User: The target is a bacterial oxidoreductase, and the binder is a nanobody, each numbered straight along its chain.

Target sequence: MSRMVRDVMSLDAIAVEPMTSVARAAHLMRDQDVGGVLVSYDRDLFGMLTDRDIVVRTVAEDRDPHTTRVGSVCTRPPVVTLAPEDTTDHAAELMRRHAVRRLPVVEGDGSPVGIVSLSDLAATEEPDSPLADISRASPDR

Starting nanobody: EVQLVESGGGLVQAGESLRLSCAASGSTSGIFTMGWYRQPPGKQREGVAAISSGGSPYYAESVKGRFAISKANAKNTVYLQMNSLRPEDTAVYYCKVMESSGAYWGQGTQVTVSS

Here is the predicted structure of the unmutated complex.
């Protein structure tokens, strides 16, 4: 039986507003050792920004990270999300289907409560599980 | 701005209980989670428990069944009931709130569990 997302998700998620600069978001990711942050406005999930988004949608497009706002480069609505009650198998399936390594976790009222990463899923699996093998795969996917 | 004040830490023996509290003040309308984090001696800070604005609790695996998080909405106060304490629960415990502009942390309160 698969565990639930609420049992494995990171409790130390960080949120930024859409008007936050990409440079500041990058500093937060570095300083907090995280690969993604929630983008929220007034307690509503606006999107999710990953270190990959910064590379692909800012640096690769020759945009200035000090003036580019996270709201313009983050993964925008409709945002693929998980419920706390979703299974870890469902989370892995969604990550695979959408080619993402992180998904926001939101409650029924839309409130963000955490982030689940592929590493979170793998860390709670047995060493020989297929999910552990997937989590060690190249980020090029 | 949000200000956080923790209380309730102390020295206890293994198997005993403590209750931590954290009161949030200031601009609290944007808060969507409140929680507890701890930093054991010589280790990185780790999440312990969180409670959403809707009242749903979330726990780290290491504390499930022993700790209970709750909140008093009218006071913007979160509580952590820590039962069946073990020496490995020894840490500085920090209150944290998450809101749309980032996170705010308390100053921390020491919990020491002797064997």
């Amino acid at each position: 039986m698969s565990r639930m997302v609420r049992d494995v998700m990171s409790l130390d998620a960080i949120a930024v507003e859409p008007m936050t600069s990409v440079a500041r978001a990058a500093h937060l990711m570095r300083d907090q050792d995280v690969g993604g942050v929630l983008v929220s406005y007034d307690r509503d999930l606006f999107g999710m920004l990953t270190d990959r988004d910064i590379v692909v949608r800012t640096v690769a497009e020759d945009r200035d990270p000090h003036t580019t706002r996270v709201g313009s480069v983050c993964t925008r609505p409709p945002v693929v999300t998980l419920a706390p009650e979703d299974t870890t198998d469902h989370a892995a399936e969604l990550m695979r289907r959408h080619a993402v390594r992180r998904l926001p976790v939101v409650e029924g009222d839309g409130s963000p409560v955490g982030i689940v990463s592929l590493s979170d899923l793998a860390a709670t699996e047995e060493p020989d599980s297929p999910l552990a093998d997937i989590s060690r795969a190249s980020p090029d996917r | 701005e949000v200000q956080l004040v923790e209380s309730g830490g102390g020295l206890v023996q293994a198997g005993e209980s403590l209750r931590l509290s954290c009161a949030a003040s200031g601009s609290t309308s944007g808060i969507f989670t409140m929680g507890w984090y701890r930093q054991p001696p010589g280790k990185q800070r780790e999440g312990v428990a969180a409670i959403s604005s809707g009242g749903s609790p979330y726990y780290a695996e290491s504390v499930k069944g022993r700790f209970a998080i709750s909140k008093a909405n009218a006071k913007n106060t979160v509580y952590l009931q820590m039962n069946s304490l073990r020496p490995e629960d020894t840490a500085v415990y920090y209150c944290k709130v998450m809101e749309s502009s980032g996170a705010y942390w308390g100053q921390g309160t020491q919990v020491t569990v002797s064997s």

Every structure and every binding result here is a computed prediction, not a laboratory measurement. The first mutant is S56G. Ser56, in CDR2, hydrogen-bonds to the target's Glu107. What happens when its side chain is removed?

Model: Predicted binding is much weaker, so the starting nanobody remains the working design. The model finds no reliable placement for this mutant, which leaves any new contacts unreadable. A likely reason is that glycine has no side chain with which to reach Glu107.

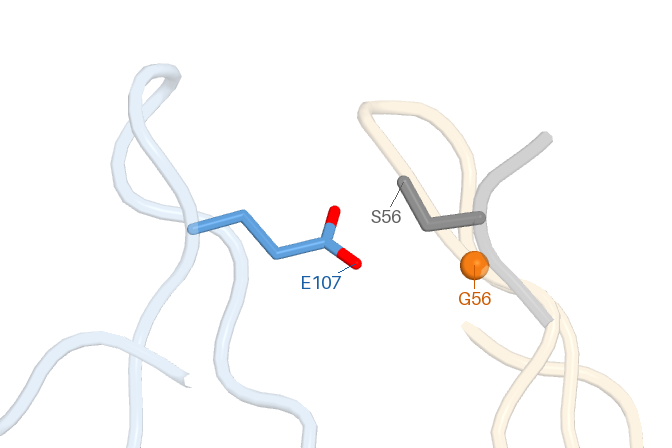
S56G in close-up, with the old side chain in gray, the new residue in orange and the target's Glu107 in blue. Here and below, any dashes link polar atoms that lie close in one sampled model; the text follows the consensus of the predictions, so the two can differ.

User: Next is F32L, in CDR1. Phe32 lies against Ser40, Arg43 and Pro112 of the target. What does a smaller, non-aromatic side chain do there?

Model: It makes predicted binding much stronger, and F32L joins the working design. Leu32 keeps its contact with Arg43 and Pro112 but gives up Ser40. Other binder residues gain: Tyr37 now hydrogen-bonds to the backbone of Asp12, Met98 reaches Val113, and Trp105 rests on Gln32. Perhaps the less bulky leucine lets the surrounding residues settle closer, though the contacts alone can't prove that.

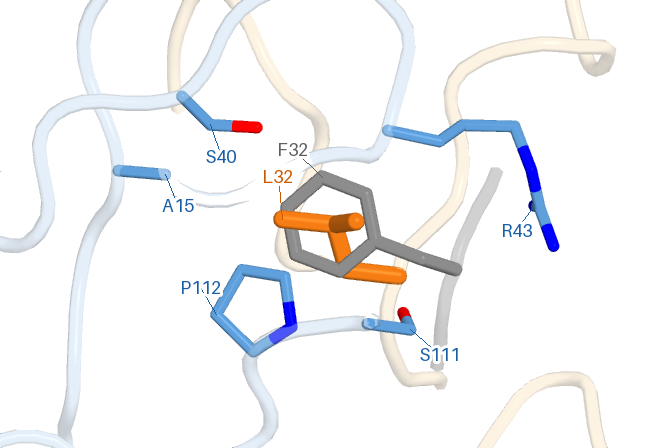
F32L beside the target's Ala15, Ser40, Arg43, Ser111 and Pro112.

User: With Leu32 in place, consider G54F in CDR2. Gly54 makes no steady contact with the target. Does a large aromatic ring find something to hold?

Model: Apparently not: predicted binding is much weaker, and the working design keeps Gly54. No trustworthy pose emerges, so there are no new contacts to interpret. The target offers acidic residues here, Glu107 and Asp109, and a greasy ring is probably a poor partner for them.

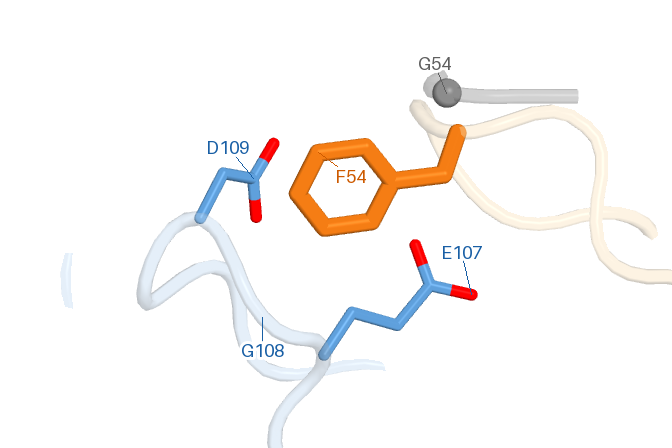
G54F laid onto the earlier design's pose, near the target's Glu107, Gly108 and Asp109.

User: Now M98L, in CDR3. In the working design, Met98 nestles among Ala13, Ile14, Ala15, Leu38 and Val113 of the target. Leucine is also nonpolar. Is it an adequate replacement?

Model: No, predicted binding is much weaker, and Met98 stays. Leu98 still touches Ala13 and Ile14, but its contacts with Ala15, Leu38 and Val113 are gone. The likely explanation is reach: leucine's side chain is shorter than methionine's.

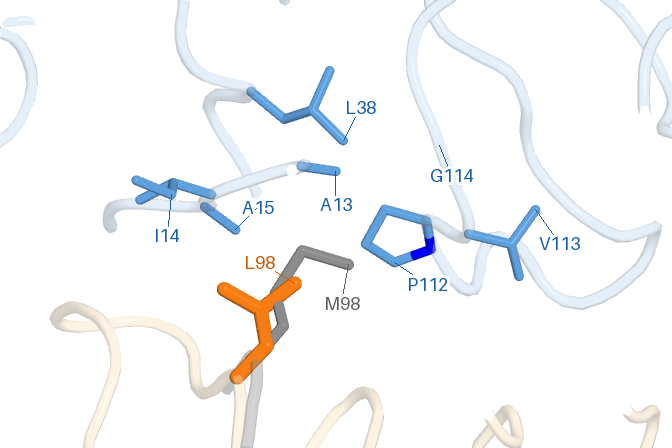
M98L among the target's Ala13, Ile14, Ala15, Leu38, Pro112, Val113 and Gly114.

User: Then take the same position in the other direction with M98Y, which puts a bigger, aromatic side chain where Met98 meets those five nonpolar residues.

Model: This substitution also leaves predicted binding much weaker, and the working design is unchanged. The model can't place the mutant with confidence. Tyrosine is bulkier and more rigid than methionine and carries a polar hydroxyl, so it may simply not suit this nonpolar site.

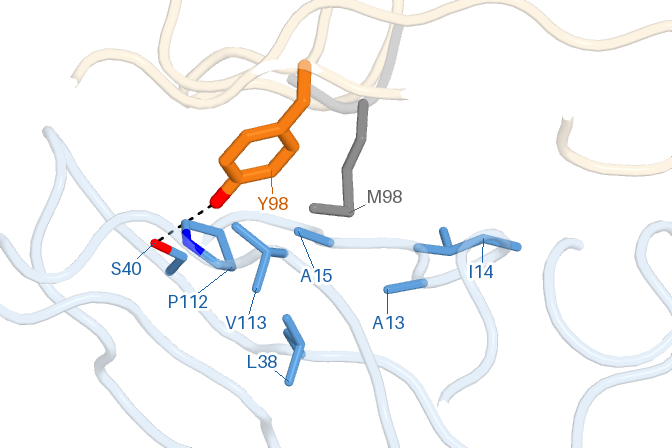
M98Y facing the target's Ala13, Ile14, Ala15, Leu38, Ser40, Pro112 and Val113.

User: T33G returns to CDR1. Thr33 rests against the target's Val113. How much does that small contact matter?

Model: A great deal, by this prediction: binding is much weaker, and Thr33 is retained. Gly33 has no steady contact with the target. Elsewhere, Met98 loses Val113 and Tyr37 loses its hydrogen bond to the backbone of Asp12, while Lys96 gains one to that same backbone. Losing the threonine side chain probably leaves Val113 less well covered.

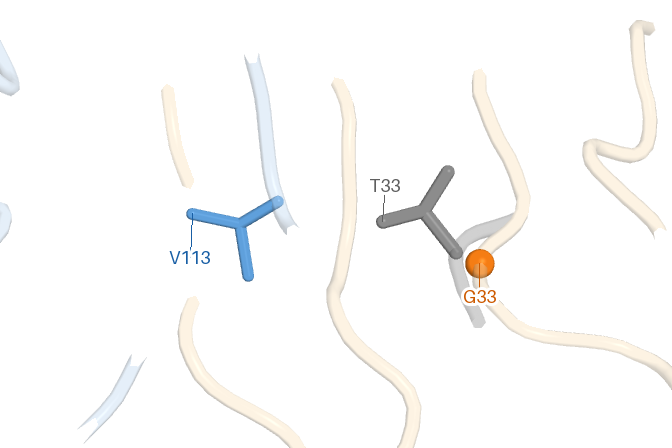
T33G next to the target's Val113.

User: Back to position 56, with S56F. Ser56 hydrogen-bonds to Glu107, and phenylalanine can't do that through its side chain.

Model: Even so, predicted binding is about the same. With no gain to justify a change, the working design keeps Ser56. Phe56 lies against Glu107 instead of hydrogen-bonding to it. The new contact may roughly make up for the lost one, which would also fit the poor result for glycine, a residue that can offer neither.

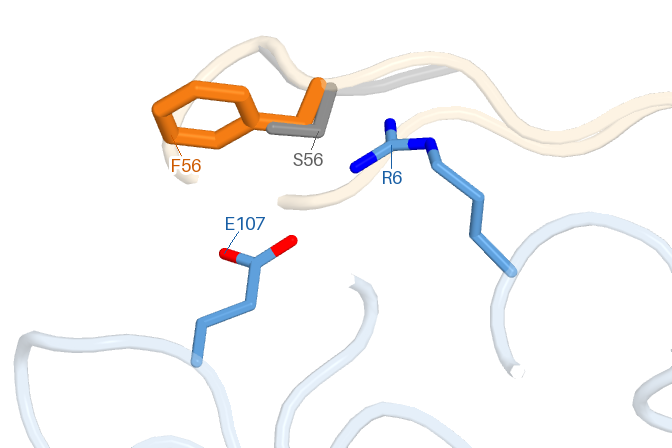
S56F near the target's Arg6 and Glu107.

User: G102F is in CDR3. Gly102 pairs with Ala15 of the target, backbone to backbone. What does a large side chain do at that point?

Model: Predicted binding is much weaker, so Gly102 remains. Once again the mutant has no dependable pose. A bulky ring probably has too little room where the two backbones run so close together.

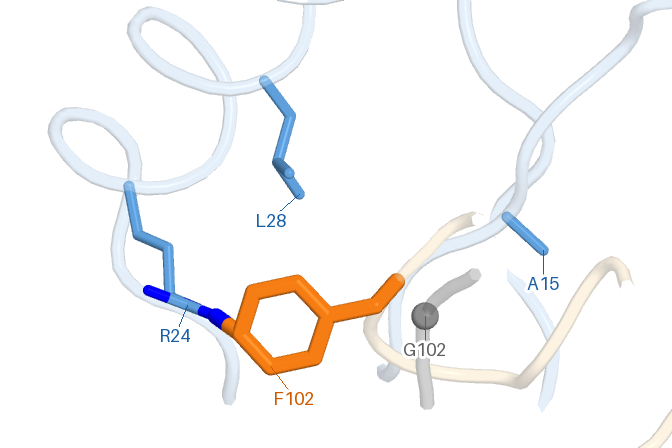
G102F close to the target's Ala15, Arg24 and Leu28.

User: G54H revisits the CDR2 glycine that has no steady partner. This time the ring is polar.

Model: Predicted binding is essentially unchanged, and the working design stays as it was. His54 does form hydrogen bonds, to Glu107 and Asp109. A polar ring seems easier to accommodate beside these acids than phenylalanine, yet the contacts don't explain why the added bonds bring no benefit.

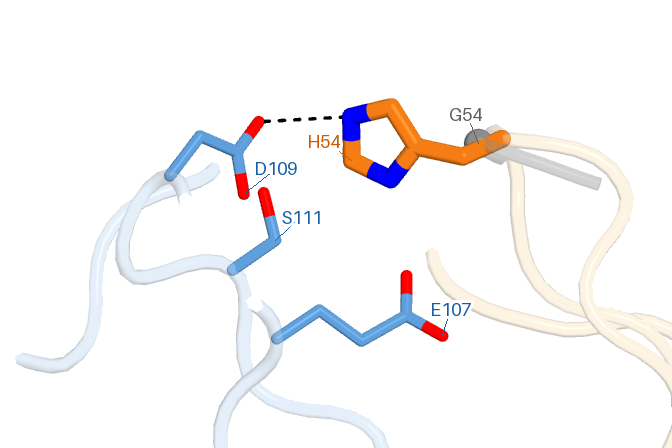
G54H reaching towards the target's Glu107, Asp109 and Ser111.

User: In S100R, a long, positively charged side chain replaces Ser100 in CDR3. The serine pairs with the target's Glu17, backbone to backbone.

Model: The mutant's predicted binding is much weaker, and Ser100 is kept. Arg100 ends up against Arg43 and the pairing with Glu17 disappears. Contacts from Leu32 to Pro112, Thr33 to Val113, and Tyr37 to the Asp12 backbone are lost as well. Placing one positive charge against another is a plausible part of the trouble.

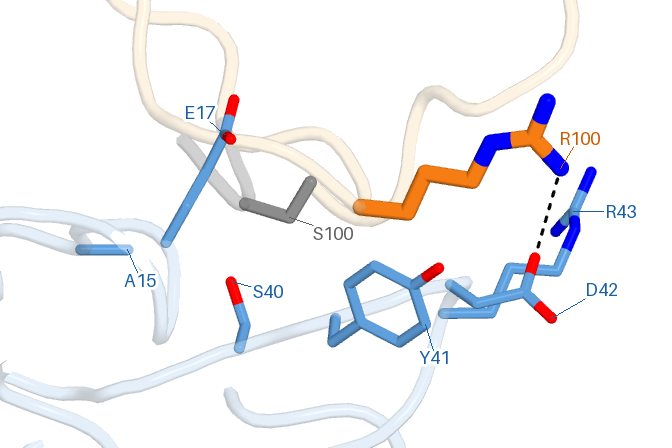
S100R among the target's Ala15, Glu17, Ser40, Tyr41, Asp42 and Arg43.

User: A103G trims another CDR3 side chain. Ala103 sits against Ile14 of the target.

Model: Predicted binding is weaker, though the drop is less severe than in many of the earlier mutants. Ala103 stays. Gly103 only grazes Ile14 and Ala15, and a new hydrogen bond from Lys96 to the Asp12 backbone doesn't make up the difference. Losing alanine's small nonpolar surface probably matters here.

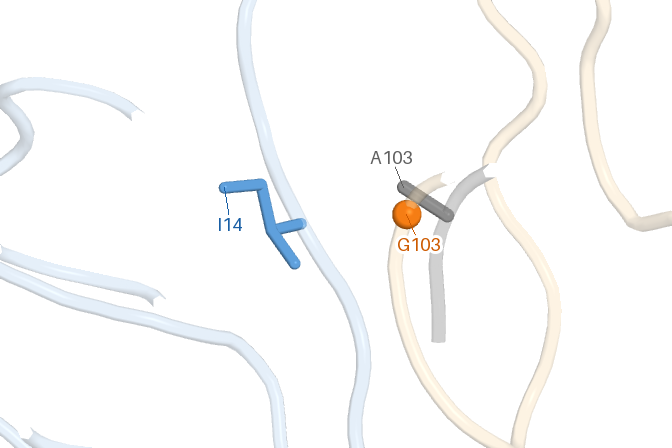
A103G beside the target's Ile14.

User: E99S removes a negative charge from CDR3. Glu99 has only a marginal contact with Ala15.

Model: Here predicted binding is stronger, and E99S is carried forward alongside F32L. Ser99 itself touches the target no more than Glu99 did. Lys96 gains a hydrogen bond to the backbone of Leu11, while Ser101 loses its contact with Glu17. One possible reason is charge, since the acidic Glu17 lies near this part of the loop.

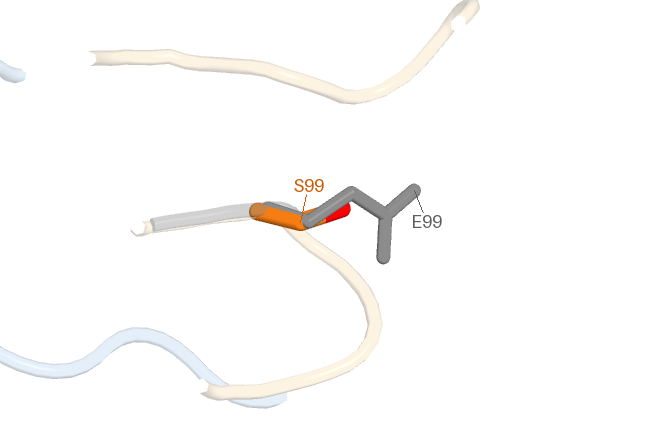
E99S, with no target residue close enough to be drawn.

User: On that updated design, A103P puts proline where Ala103 touches Ile14.

Model: Predicted binding is stronger again, and A103P joins the working design. Pro103 keeps Ile14 and adds Leu28, while Ser100 gains a hydrogen bond to the backbone of Asp42. Proline's larger nonpolar surface suits these two target residues, which is in line with the weaker result for glycine.

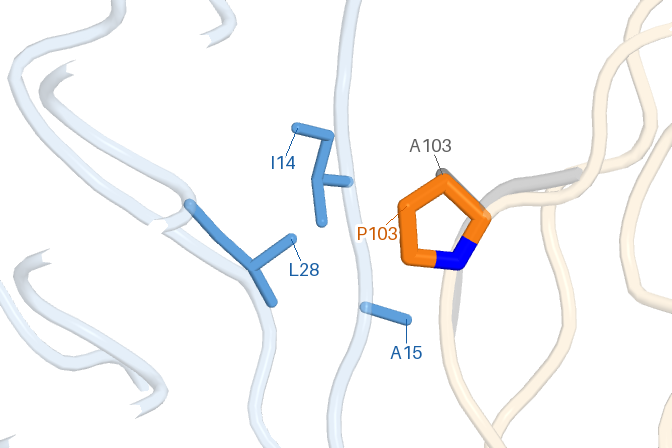
A103P against the target's Ile14, Ala15 and Leu28.

User: Could proline also work at position 98? M98P replaces the methionine that touches Ala13, Ile14, Ala15, Leu38 and Val113.

Model: It doesn't: predicted binding is much weaker, and Met98 holds its place. The whole pose shifts. Pro98 touches only Asp12, Leu32 trades Arg43 for Ala15, and Thr33 loses Val113. Lys96 forms a salt bridge with Asp12 but loses its bond to the Ala13 backbone, and Tyr58 now meets Leu11. Proline is probably too short and stiff to fill methionine's site.

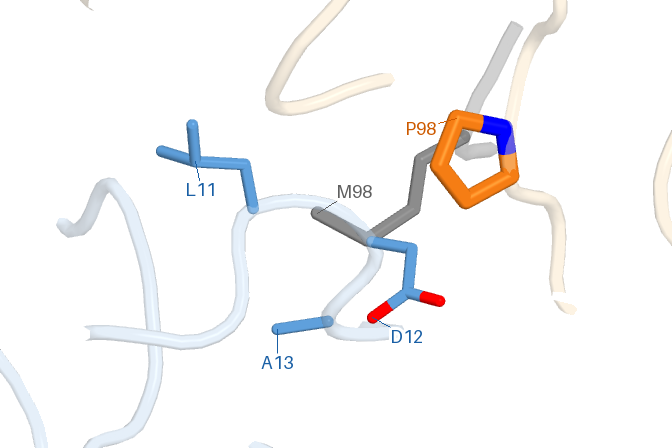
M98P, with the old binder laid onto the new pose, near the target's Leu11, Asp12 and Ala13.

User: S99P tries proline one position along. Ser99 barely meets Ala15.

Model: Predicted binding is weaker, so Ser99 stays. Pro99 has the same marginal contact. Ser100 gains hydrogen bonds with Val16 and Glu17, and Trp105 gains one to Gln32, but Met98 loses Leu38 and Val113. The stiffer proline may be pulling its neighbour Met98 out of position.

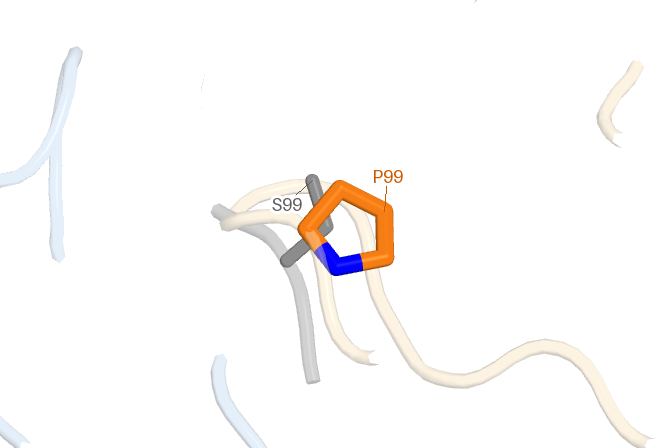
S99P, with no target residue near enough to be drawn.

User: And S29R, in CDR1? Ser29 only brushes Asp42 and Arg43.

Model: Predicted binding is about the same, and the working design doesn't change. Arg29 lies against Asp42, and its backbone hydrogen-bonds to Arg43. Attraction to the aspartate may be offset by repulsion from the neighbouring arginine.

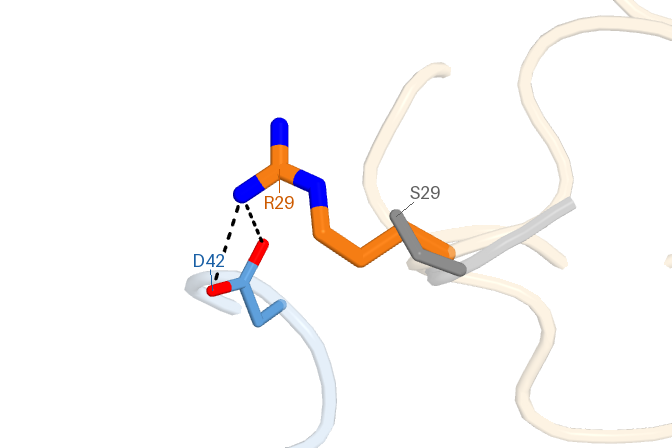
S29R beside the target's Asp42.

User: Which design comes out best, and what does this target want from a binder?

Model: The best is the starting nanobody with F32L + E99S + A103P, and its predicted binding is much stronger than the start's.

Final nanobody: EVQLVESGGGLVQAGESLRLSCAASGSTSGILTMGWYRQPPGKQREGVAAISSGGSPYYAESVKGRFAISKANAKNTVYLQMNSLRPEDTAVYYCKVMSSSGPYWGQGTQVTVSS

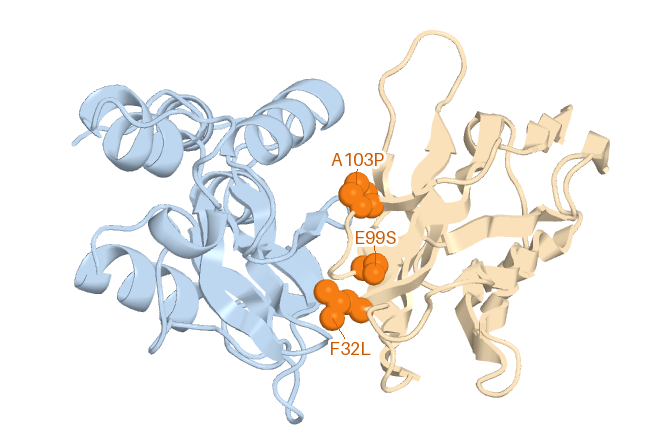
The whole final complex, with the target in pale blue, the binder in pale orange and the changed side chains as orange spheres.

The predictions favor a nonpolar centre. Position 98 wants methionine, reaching Ala13, Ile14, Ala15, Leu38 and Val113; leucine, tyrosine and proline all fall well short. Around it, leucine at 32 is preferred to phenylalanine, threonine at 33 to glycine, and proline at 103 to alanine, with glycine worse than alanine there.

Near Glu107, position 56 needs a side chain: serine and phenylalanine do about equally well, while glycine fails. Position 54 accepts glycine or histidine but not phenylalanine. In CDR3, keep Ser100 and Gly102, whose backbones pair with the target; arginine at 100 and phenylalanine at 102 are both costly. Serine at 99 is favored over glutamate and proline, for reasons the contacts leave uncertain. Position 29 tolerates serine or arginine.

Tyr58, Lys64 and Lys96 also make polar contacts in the final model, with Glu107, Asp7, and the backbones of Leu11 and Ala13, respectively. None of the three was varied, so their importance is untested. Above all, avoid bulk where backbones meet, and avoid disturbing Met98.